# Editing a minibinder against a bacterial carboxymuconolactone decarboxylase

The target is a bacterial carboxymuconolactone decarboxylase, possibly a single domain of it: MEKENRLERGYKKLQEIDGKAGEEVKNSLSDICPDLVKYMIEYSFGDIYSRNGLDLFSPDLVKFIVYGQADIMTRNNLSKNYRKIATIAALTALGNAKPQLKFHIGAGLNIGVTADEIKEIMLLMTVYSGFPSAINGVNALKEVLDERK

The starting binder has 89 residues: NMTDEEILKEIHDYNKVTFDWLIDQGKVDKVRGEQLPERLRDAIEIVIKMLREGREEEIEKFVDAFAEYVKTGDLSKEGFQKFLDKVLN

Modelled complex:
């Protein structure tokens, strides 16, 4: 038997552990966002059940960085400004990746996202993530603006 | 939208910020952590070309080989060229 590809291995593990529930998750998403289902099965279930989750340079993480980022970052269904706004919001809400947040704030300013728009994002975070995340986001914005003076 | 060159630059610069941060935390070796963002950019550029050419089976083989290369391979520019010669020939 030839080596199984990542999708087949992830699906097999899903079936072994969850069976019908795993199939229901696949079916519930496949009609509207099949590429998410592909990445969920190939990388999430495969990684989790292959025991590679503790290694920062795990083969599955490297494969996702190379293939997944190549595919995802070349998509055009979300404009670059909207994608950047979504990225800044996500990193602000996560709250544990300040260098990455500052990078994307700077990249957003470079492509025309305004400081006022980023402030609006931080105000939204008070509602959806809480004041600590929002304050951290405003501080990151301030640092980026100060560094560009 | 963004050109492939702009995408590759953003990916590289973002990975550099991330790996510099991981080096500072002691979670990644300094030499390999400084080299990996450049090799990721190089590998991603190849994958983007294969995607645009519809070469999906070749992508899977390349990505698998690259992931094994990253574990212990020579991440210098010269080491990567040797890897490419091996995998693409």
């Amino acid at each position: 038997m030839e080596k199984e590809n990542r999708l087949e291995r992830g699906y097999k593990k899903l079936q072994e552990i969850d069976g019908k529930a795993g199939e229901e998750v696949k079916n519930s998403l496949s009609d509207i966002c099949p590429d998410l289902v592909k990445y969920m099965i190939e990388y999430s279930f495969g990684d989790i059940y292959s025991r590679n989750g503790l290694d920062l340079f795990s083969p599955d993480l490297v494969k996702f960085i190379v293939y997944g980022q190549a595919d995802i970052m070349t998509r055009n269904n979300l404009s670059k400004n909207y994608r950047k706004i979504a990225t800044i919001a996500a990193l602000t809400a996560l709250g544990n990746a300040k260098p990455q947040l500052k990078f994307h704030i700077g990249a957003g300013l470079n492509i025309g996202v305004t400081a006022d728009e980023i402030k609006e994002i931080m105000l939204l975070m008070t509602v959806y993530s809480g004041f600590p995340s929002a304050i951290n986001g405003v501080n990151a914005l301030k640092e980026v603006l100060d560094e560009r003076k | 939208n963004m050109t492939d060159e702009e995408i590759l630059k953003e990916i590289h610069d973002y990975n550099k910020v991330t790996f510099d941060w991981l080096i500072d935390q002691g979670k990644v070796d300094k030499v390999r952590g400084e080299q990996l963002p450049e090799r990721l950019r190089d590998a991603i550029e190849i994958v983007i070309k294969m995607l645009r050419e519809g070469r999906e089976e070749e992508i899977e083989k390349f990505v698998d080989a690259f992931a094994e290369y990253v574990k212990t391979g020579d991440l210098s520019k010269e080491g990567f060229q040797k890897f490419l010669d091996k995998v693409l020939n």

All structures and outcomes here come from computational prediction, and none has been confirmed by experiment.

1. What does Y14->E + P37->V + I59->Y do to the starting binder? The variant ranks better and becomes the running best. On helix 1, E14 gives up the tyrosine's contact with target Q100 but stays against F103 and H104, adding a hydrogen bond to the histidine. On helix 3, Y59 keeps the packing on target Y67 and hydrogen-bonds to R6 and D71, which isoleucine's side chain cannot do. Position 37 has no stable contact either way, so the new polar partners are the likelier explanation.

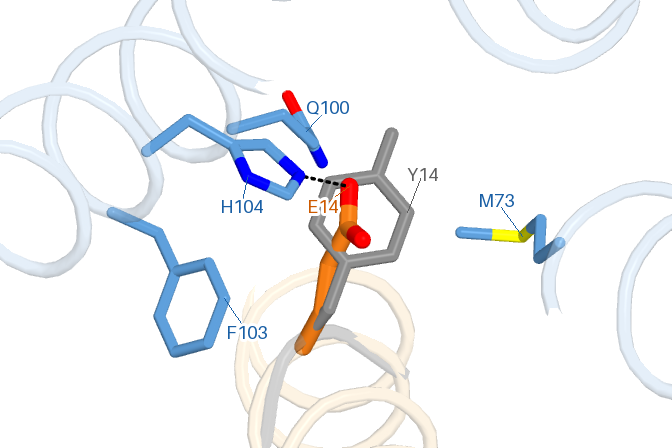
Y14->E beside target Q100, F103 and H104, with the old side chain gray, the new one orange and target residues blue. In every panel, a dashed line is a polar contact in that particular model; some don't hold up in repeat predictions, and the text doesn't count them.

2. How does E60->I + V63->R + V70->I fare on helix 3? The predicted effect is negative. E60 forms salt bridges with target R6 and R9, whereas uncharged isoleucine only grazes R6. R63 finds a hydrogen bond to target Y43 but loses Y67, and I70 keeps valine's partners. The lost charge pairing is a plausible cause.

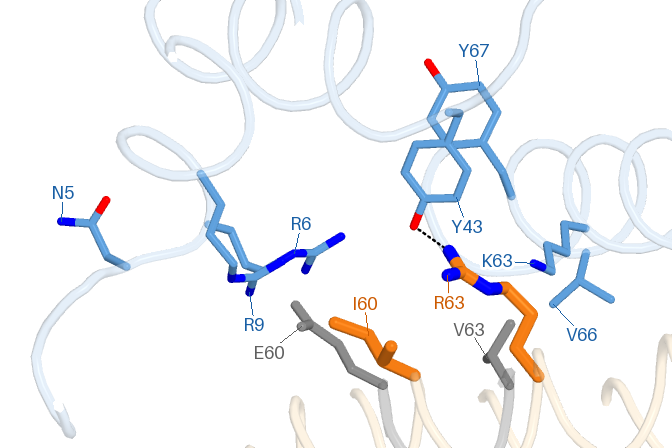
V63->R and E60->I near target R6, R9, Y43, K63 and Y67.

3. What happens with E10->D + K27->R + V70->L? This variant ranks far worse. D10, one carbon shorter than glutamate, keeps the salt bridge to target K84 but no longer rests on F103. L70 holds target V62 and loses F57, while loop position 27 goes from faint contacts to none that persist. Losing packing on two target phenylalanines may account for the drop.

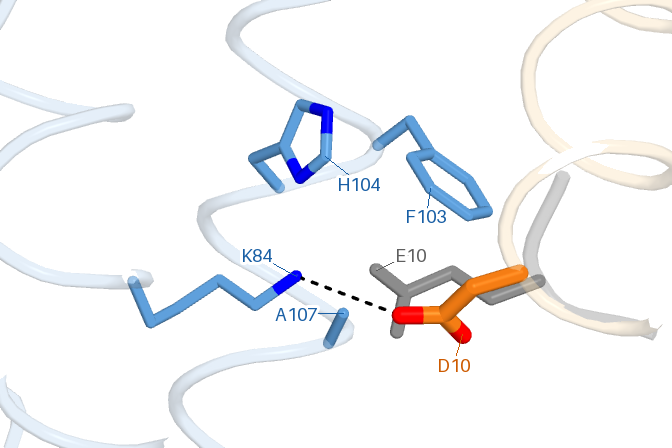
E10->D with target K84, F103 and H104.

4. What about W21->Y + I44->F + Y59->R? The binder is predicted to bind more weakly. Tryptophan's broad ring spans target Y49, P99 and Q100, while the smaller Y21 covers only P99. On helix 2, F44 trades target A70 for I65. R59 makes a salt bridge with target D71 but loses R6, a fellow positive charge. Any of these could contribute.

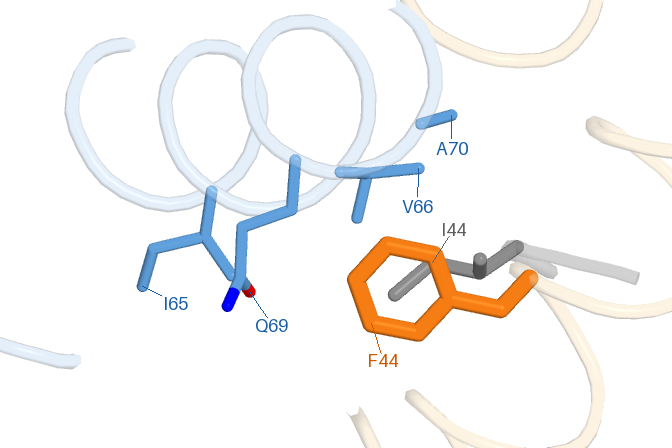
I44->F among target I65, V66, Q69 and A70.

5. Where does G33->R + L40->E + E60->N lead? It ranks far worse, and the complex can no longer be placed with confidence. There are no reliable new contacts to read, but the old ones suggest two problems. E40 puts a charge where leucine lies against hydrophobic target I65, and N60 removes the charge that pairs with target R6 and R9.

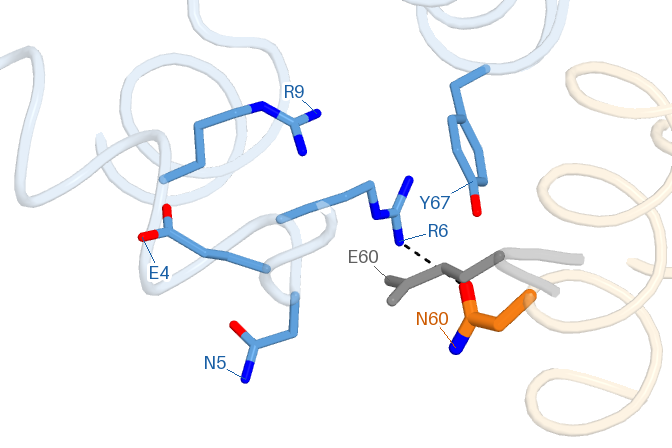
E60->N with target R6, R9 and Y67.

6. How does helix 3 take E57->Y + F66->M + E68->D? The variant ranks worse. The ring of F66 sits on target V62 and V66, while flexible methionine only brushes V62. The shorter D68 no longer reaches target P59, and position 57 has no regular partner before or after. Thinner coverage of this hydrophobic patch probably explains the result.

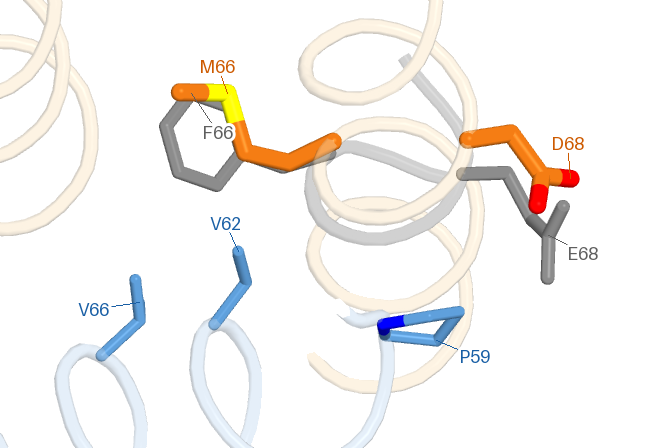
F66->M and E68->D facing target P59, V62 and V66.

7. What comes of N15->K + L36->M + K71->F? The predicted effect is negative. F71 extends lysine's contact with target P59 to F57 and S58. However, K15 loses asparagine's hydrogen bond to target Q69, and M36 loses leucine's hold on target F57. The added ring apparently does not make up for the other changes.

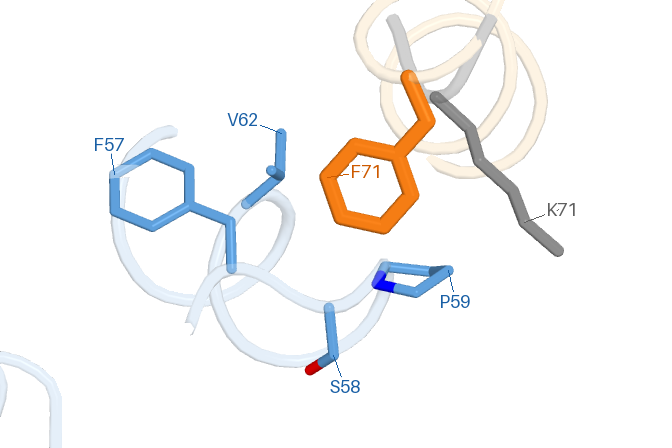
K71->F beside target F57, S58 and P59.

8. What does L40->I + I48->K + L51->F do on helix 2? It ranks worse. I40 still meets target I65, and K48 keeps its packing while adding hydrogen bonds to target T74 and the backbone of A70. F51 loses leucine's contact with target D71, and binder R52 loses its bond to the T74 backbone. New hydrogen bonds evidently do not guarantee a gain, perhaps because lysine is costly to bury.

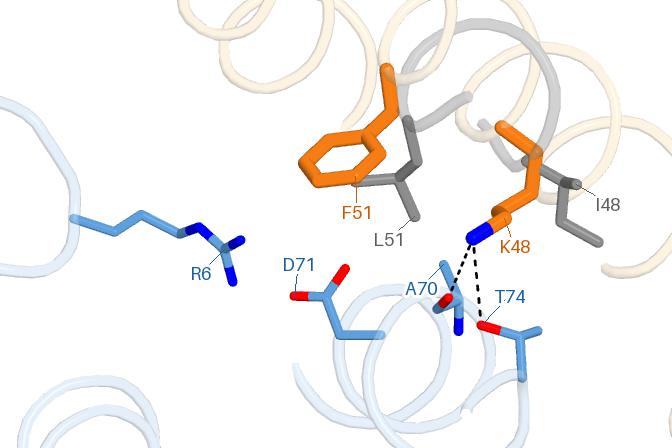
I48->K and L51->F near target A70, D71 and T74.

9. How about N1->H + V17->I + D64->N? Predicted binding is weaker. Position 1 is peripheral with either side chain, and I17 lies on target P99 just as valine does. The clearest change is on helix 3, where neutral N64 cannot keep aspartate's salt bridge to target K63, making it the main suspect.

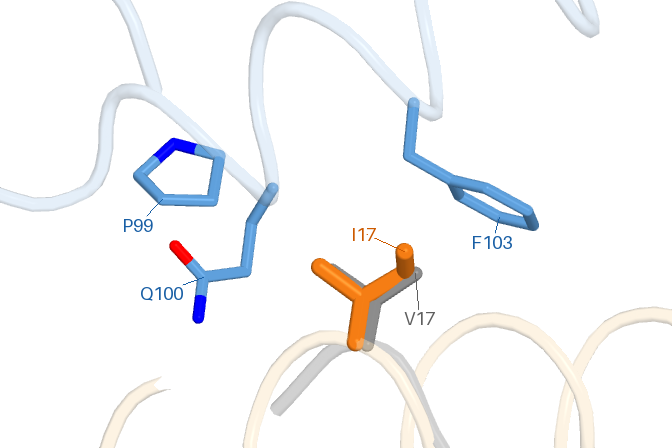
V17->I with target P99, Q100 and F103.

10. What follows from I7->M + E10->A + E14->R on helix 1? The variant ranks far worse, with no dependable binding arrangement. In the running best, I7 touches target T74, E10 pairs with target K84, and E14 hydrogen-bonds to target H104. Removing both acids and placing a positive charge at 14 plausibly undoes this part of the interface.

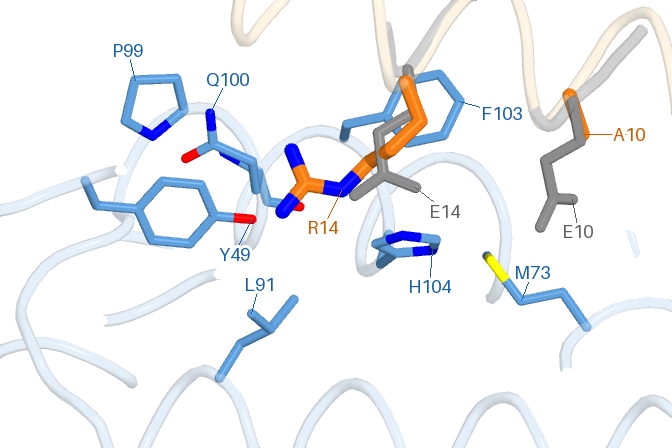
E14->R and E10->A near target F103 and H104, with the variant laid onto the earlier design's pose.

11. What is the effect of L36->F + R41->A on helix 2? The variant ranks better, and both edits are carried forward. Leucine reaches only target F57, while the larger F36 contacts both F57 and V62, a good match of aromatic ring to hydrophobic surface. Position 41 makes no lasting target contact in either form. F36 is the likelier contributor, although several helix 2 contacts with target A70 disappear and the edits are not tested separately.

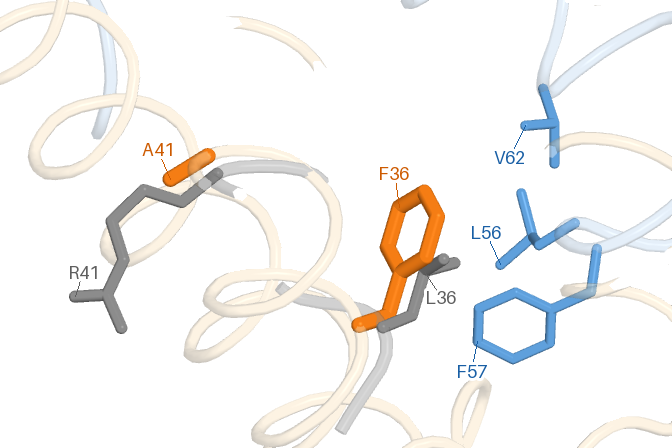
L36->F and R41->A, with target L56, F57 and V62.

12. How does the new running best respond to M2->Q + E10->T + V17->K? It ranks far worse, and its position on the target becomes uncertain. The edits replace the methionine on target K80, remove the acid paired with target K84, and put a charge where valine rests on target P99. All three variants that alter E10 have fallen sharply, which suggests it matters, though each also carries other edits.

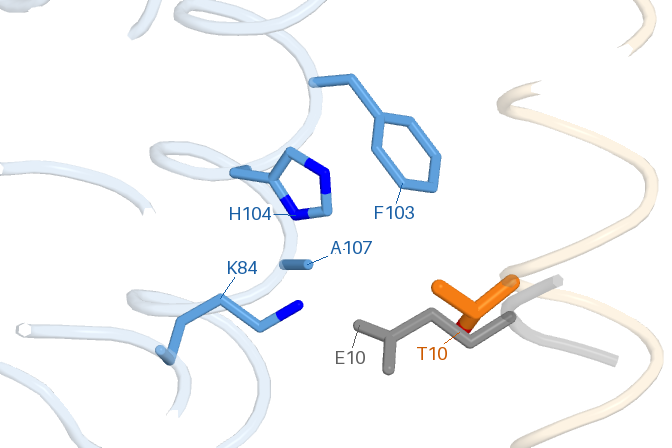
E10->T near target K84, F103 and H104.

13. What does W21->Y + Y59->R do without an edit at 44? The predicted effect is negative. Y21 keeps target P99 but loses Q100. R59 swaps tyrosine's hydrogen bond to target D71 for a salt bridge and loses A70, while binder E56 and E60 lose their bridges to target R6. The pair is thus unfavorable even without F44, though the blame cannot be divided.

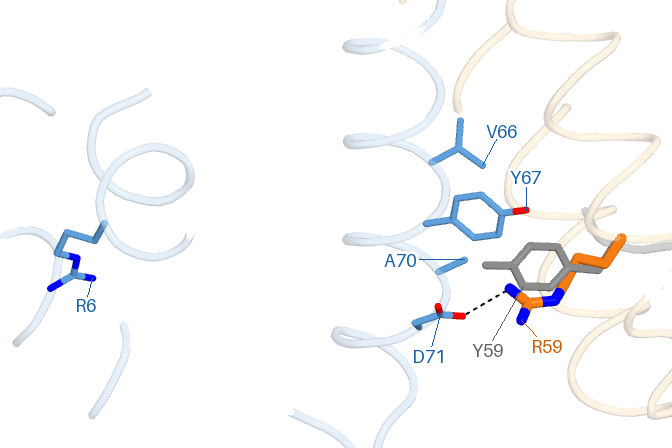
Y59->R among target R6, Y67, A70 and D71.

14. What if E14->Y + Y59->I restores two starting residues? The variant ranks far worse. Y14 regains target Q100 but gives up the hydrogen bond to H104. I59 touches only target Y67, losing A70 and D71. Because binder V37 remains, this supports crediting the first variant's gain to E14, Y59 or both.

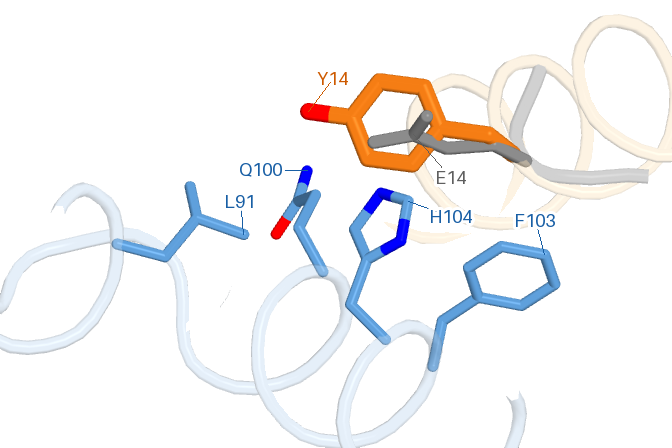
E14->Y beside target Q100, F103 and H104.

15. How does L22->F + V63->E + E68->Q turn out? It is predicted to bind much more weakly. F22 settles on target L56, E63 keeps valine's partners and adds a hydrogen bond to target Y43, and Q68 loosens from target P59. These contacts explain little of so large a drop, although binder E56 and E60 also lose their salt bridges to target R6. Both charged replacements for V63 occur in variants that rank worse, hinting that the site prefers a nonpolar residue.

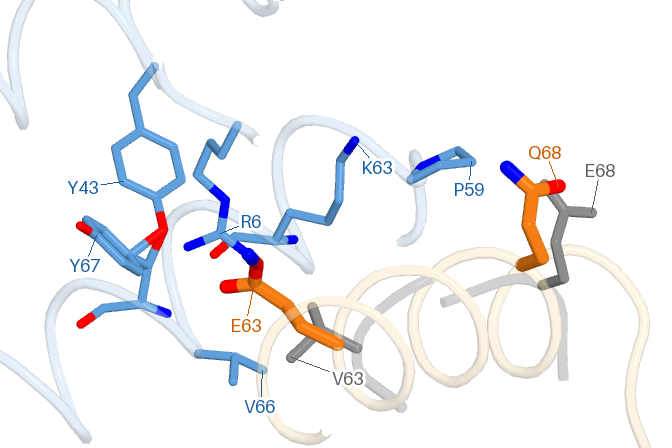
V63->E and E68->Q with target Y43, P59, K63, V66 and Y67.

16. What results from F36->K + V47->T + V70->I? The predicted effect is strongly negative. K36 hardly reaches target F57 and loses V62, and I70 also comes away from F57. T47 makes firmer contact with target V66, but binder R32 and L40 lose target F57 and I65. Putting a charge in place of the ring likely disrupts this hydrophobic cluster.

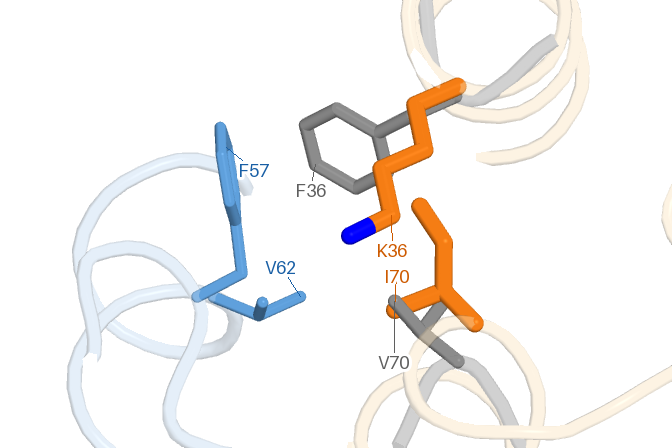
F36->K and V70->I facing target F57 and V62.

17. What does I7->L + I44->Y + M50->F bring? It ranks better and becomes the running best. I44 contacts only target Q69 at this stage, whereas Y44 lies across V66, Q69 and A70 and hydrogen-bonds to Q69. L7 keeps target T74, and position 50 stays off the interface. Binder F36 also gains target I65, though Y59 loses target D71. Tyrosine's combination of ring and polar tip is the most plausible source of the gain.

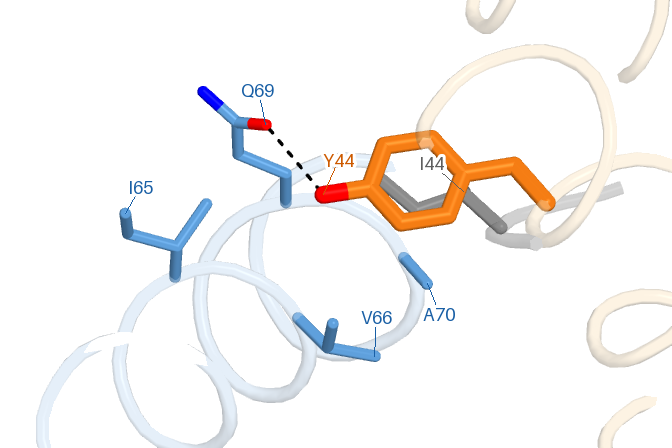
I44->Y among target I65, V66, Q69 and A70.

18. What happens with D13->F + Y44->V? The variant ranks far worse. F13 broadens aspartate's contact with target F103 to include P99 and Q100, but binder E14 loses its packing on target F103 and H104, and binder T18 its hydrogen bond to target Q100. Small V44 only skims target Q69. Both a crowded helix 1 and an underfilled site at 44 could be responsible.

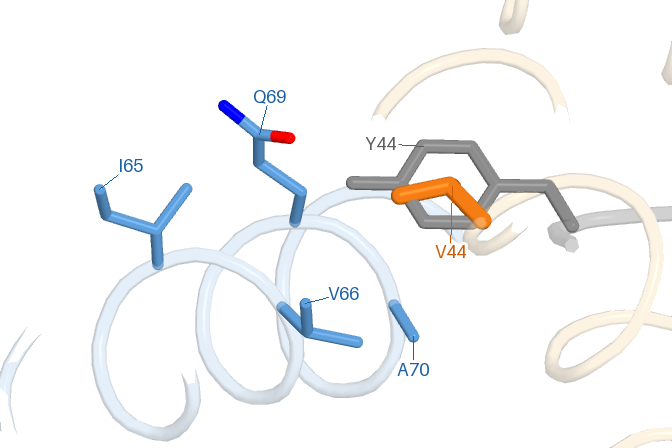
Y44->V with target I65, V66, Q69 and A70.

The overall best is variant 17, which ranks far better than the start and has a confidently predicted interface. It carries I7->L + Y14->E + L36->F + P37->V + R41->A + I44->Y + M50->F + I59->Y: NMTDEELLKEIHDENKVTFDWLIDQGKVDKVRGEQFVERLADAYEIVIKFLREGREEEYEKFVDAFAEYVKTGDLSKEGFQKFLDKVLN

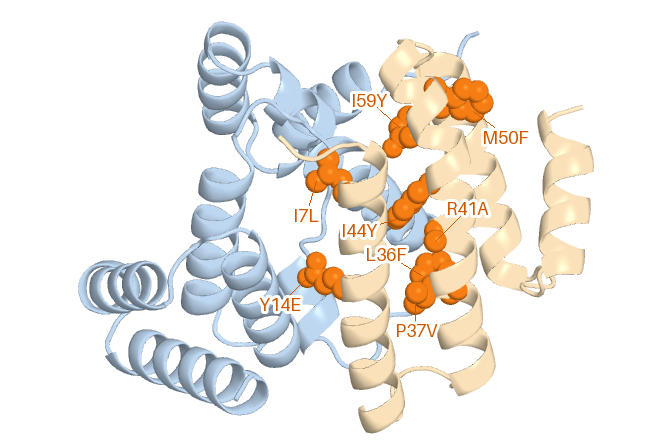
The final complex, with the target pale blue, the binder pale orange and side chains that differ from the start as orange spheres.

The predictions favor a binder that covers the target's hydrophobic surface around F57, V62, I65 and V66. That means phenylalanines at binder positions 36 and 66, leucine at 40, and compact valines at 63 and 70. Tyrosine suits position 44, where it can both pack and hydrogen-bond to target Q69, and position 59, against target Y67. Tryptophan at 21 spans target Y49, P99 and Q100.

Around this packing, the predictions favor acids facing the target's basic and polar groups: binder E10 with target K84, E14 with H104, E56 and E60 with R6, and D64 with K63. The better-ranked designs also keep the hydrogen bonds from binder N15 and T18 to target Q69 and Q100.

The changes to avoid, going by these predictions, are shortening or neutralizing E10, neutralizing E60 or D64, shrinking the aromatic residues, and placing charges at binder positions 17, 36, 40, 48 or 63. Since every variant combines edits, these preferences are inferences from groups of changes.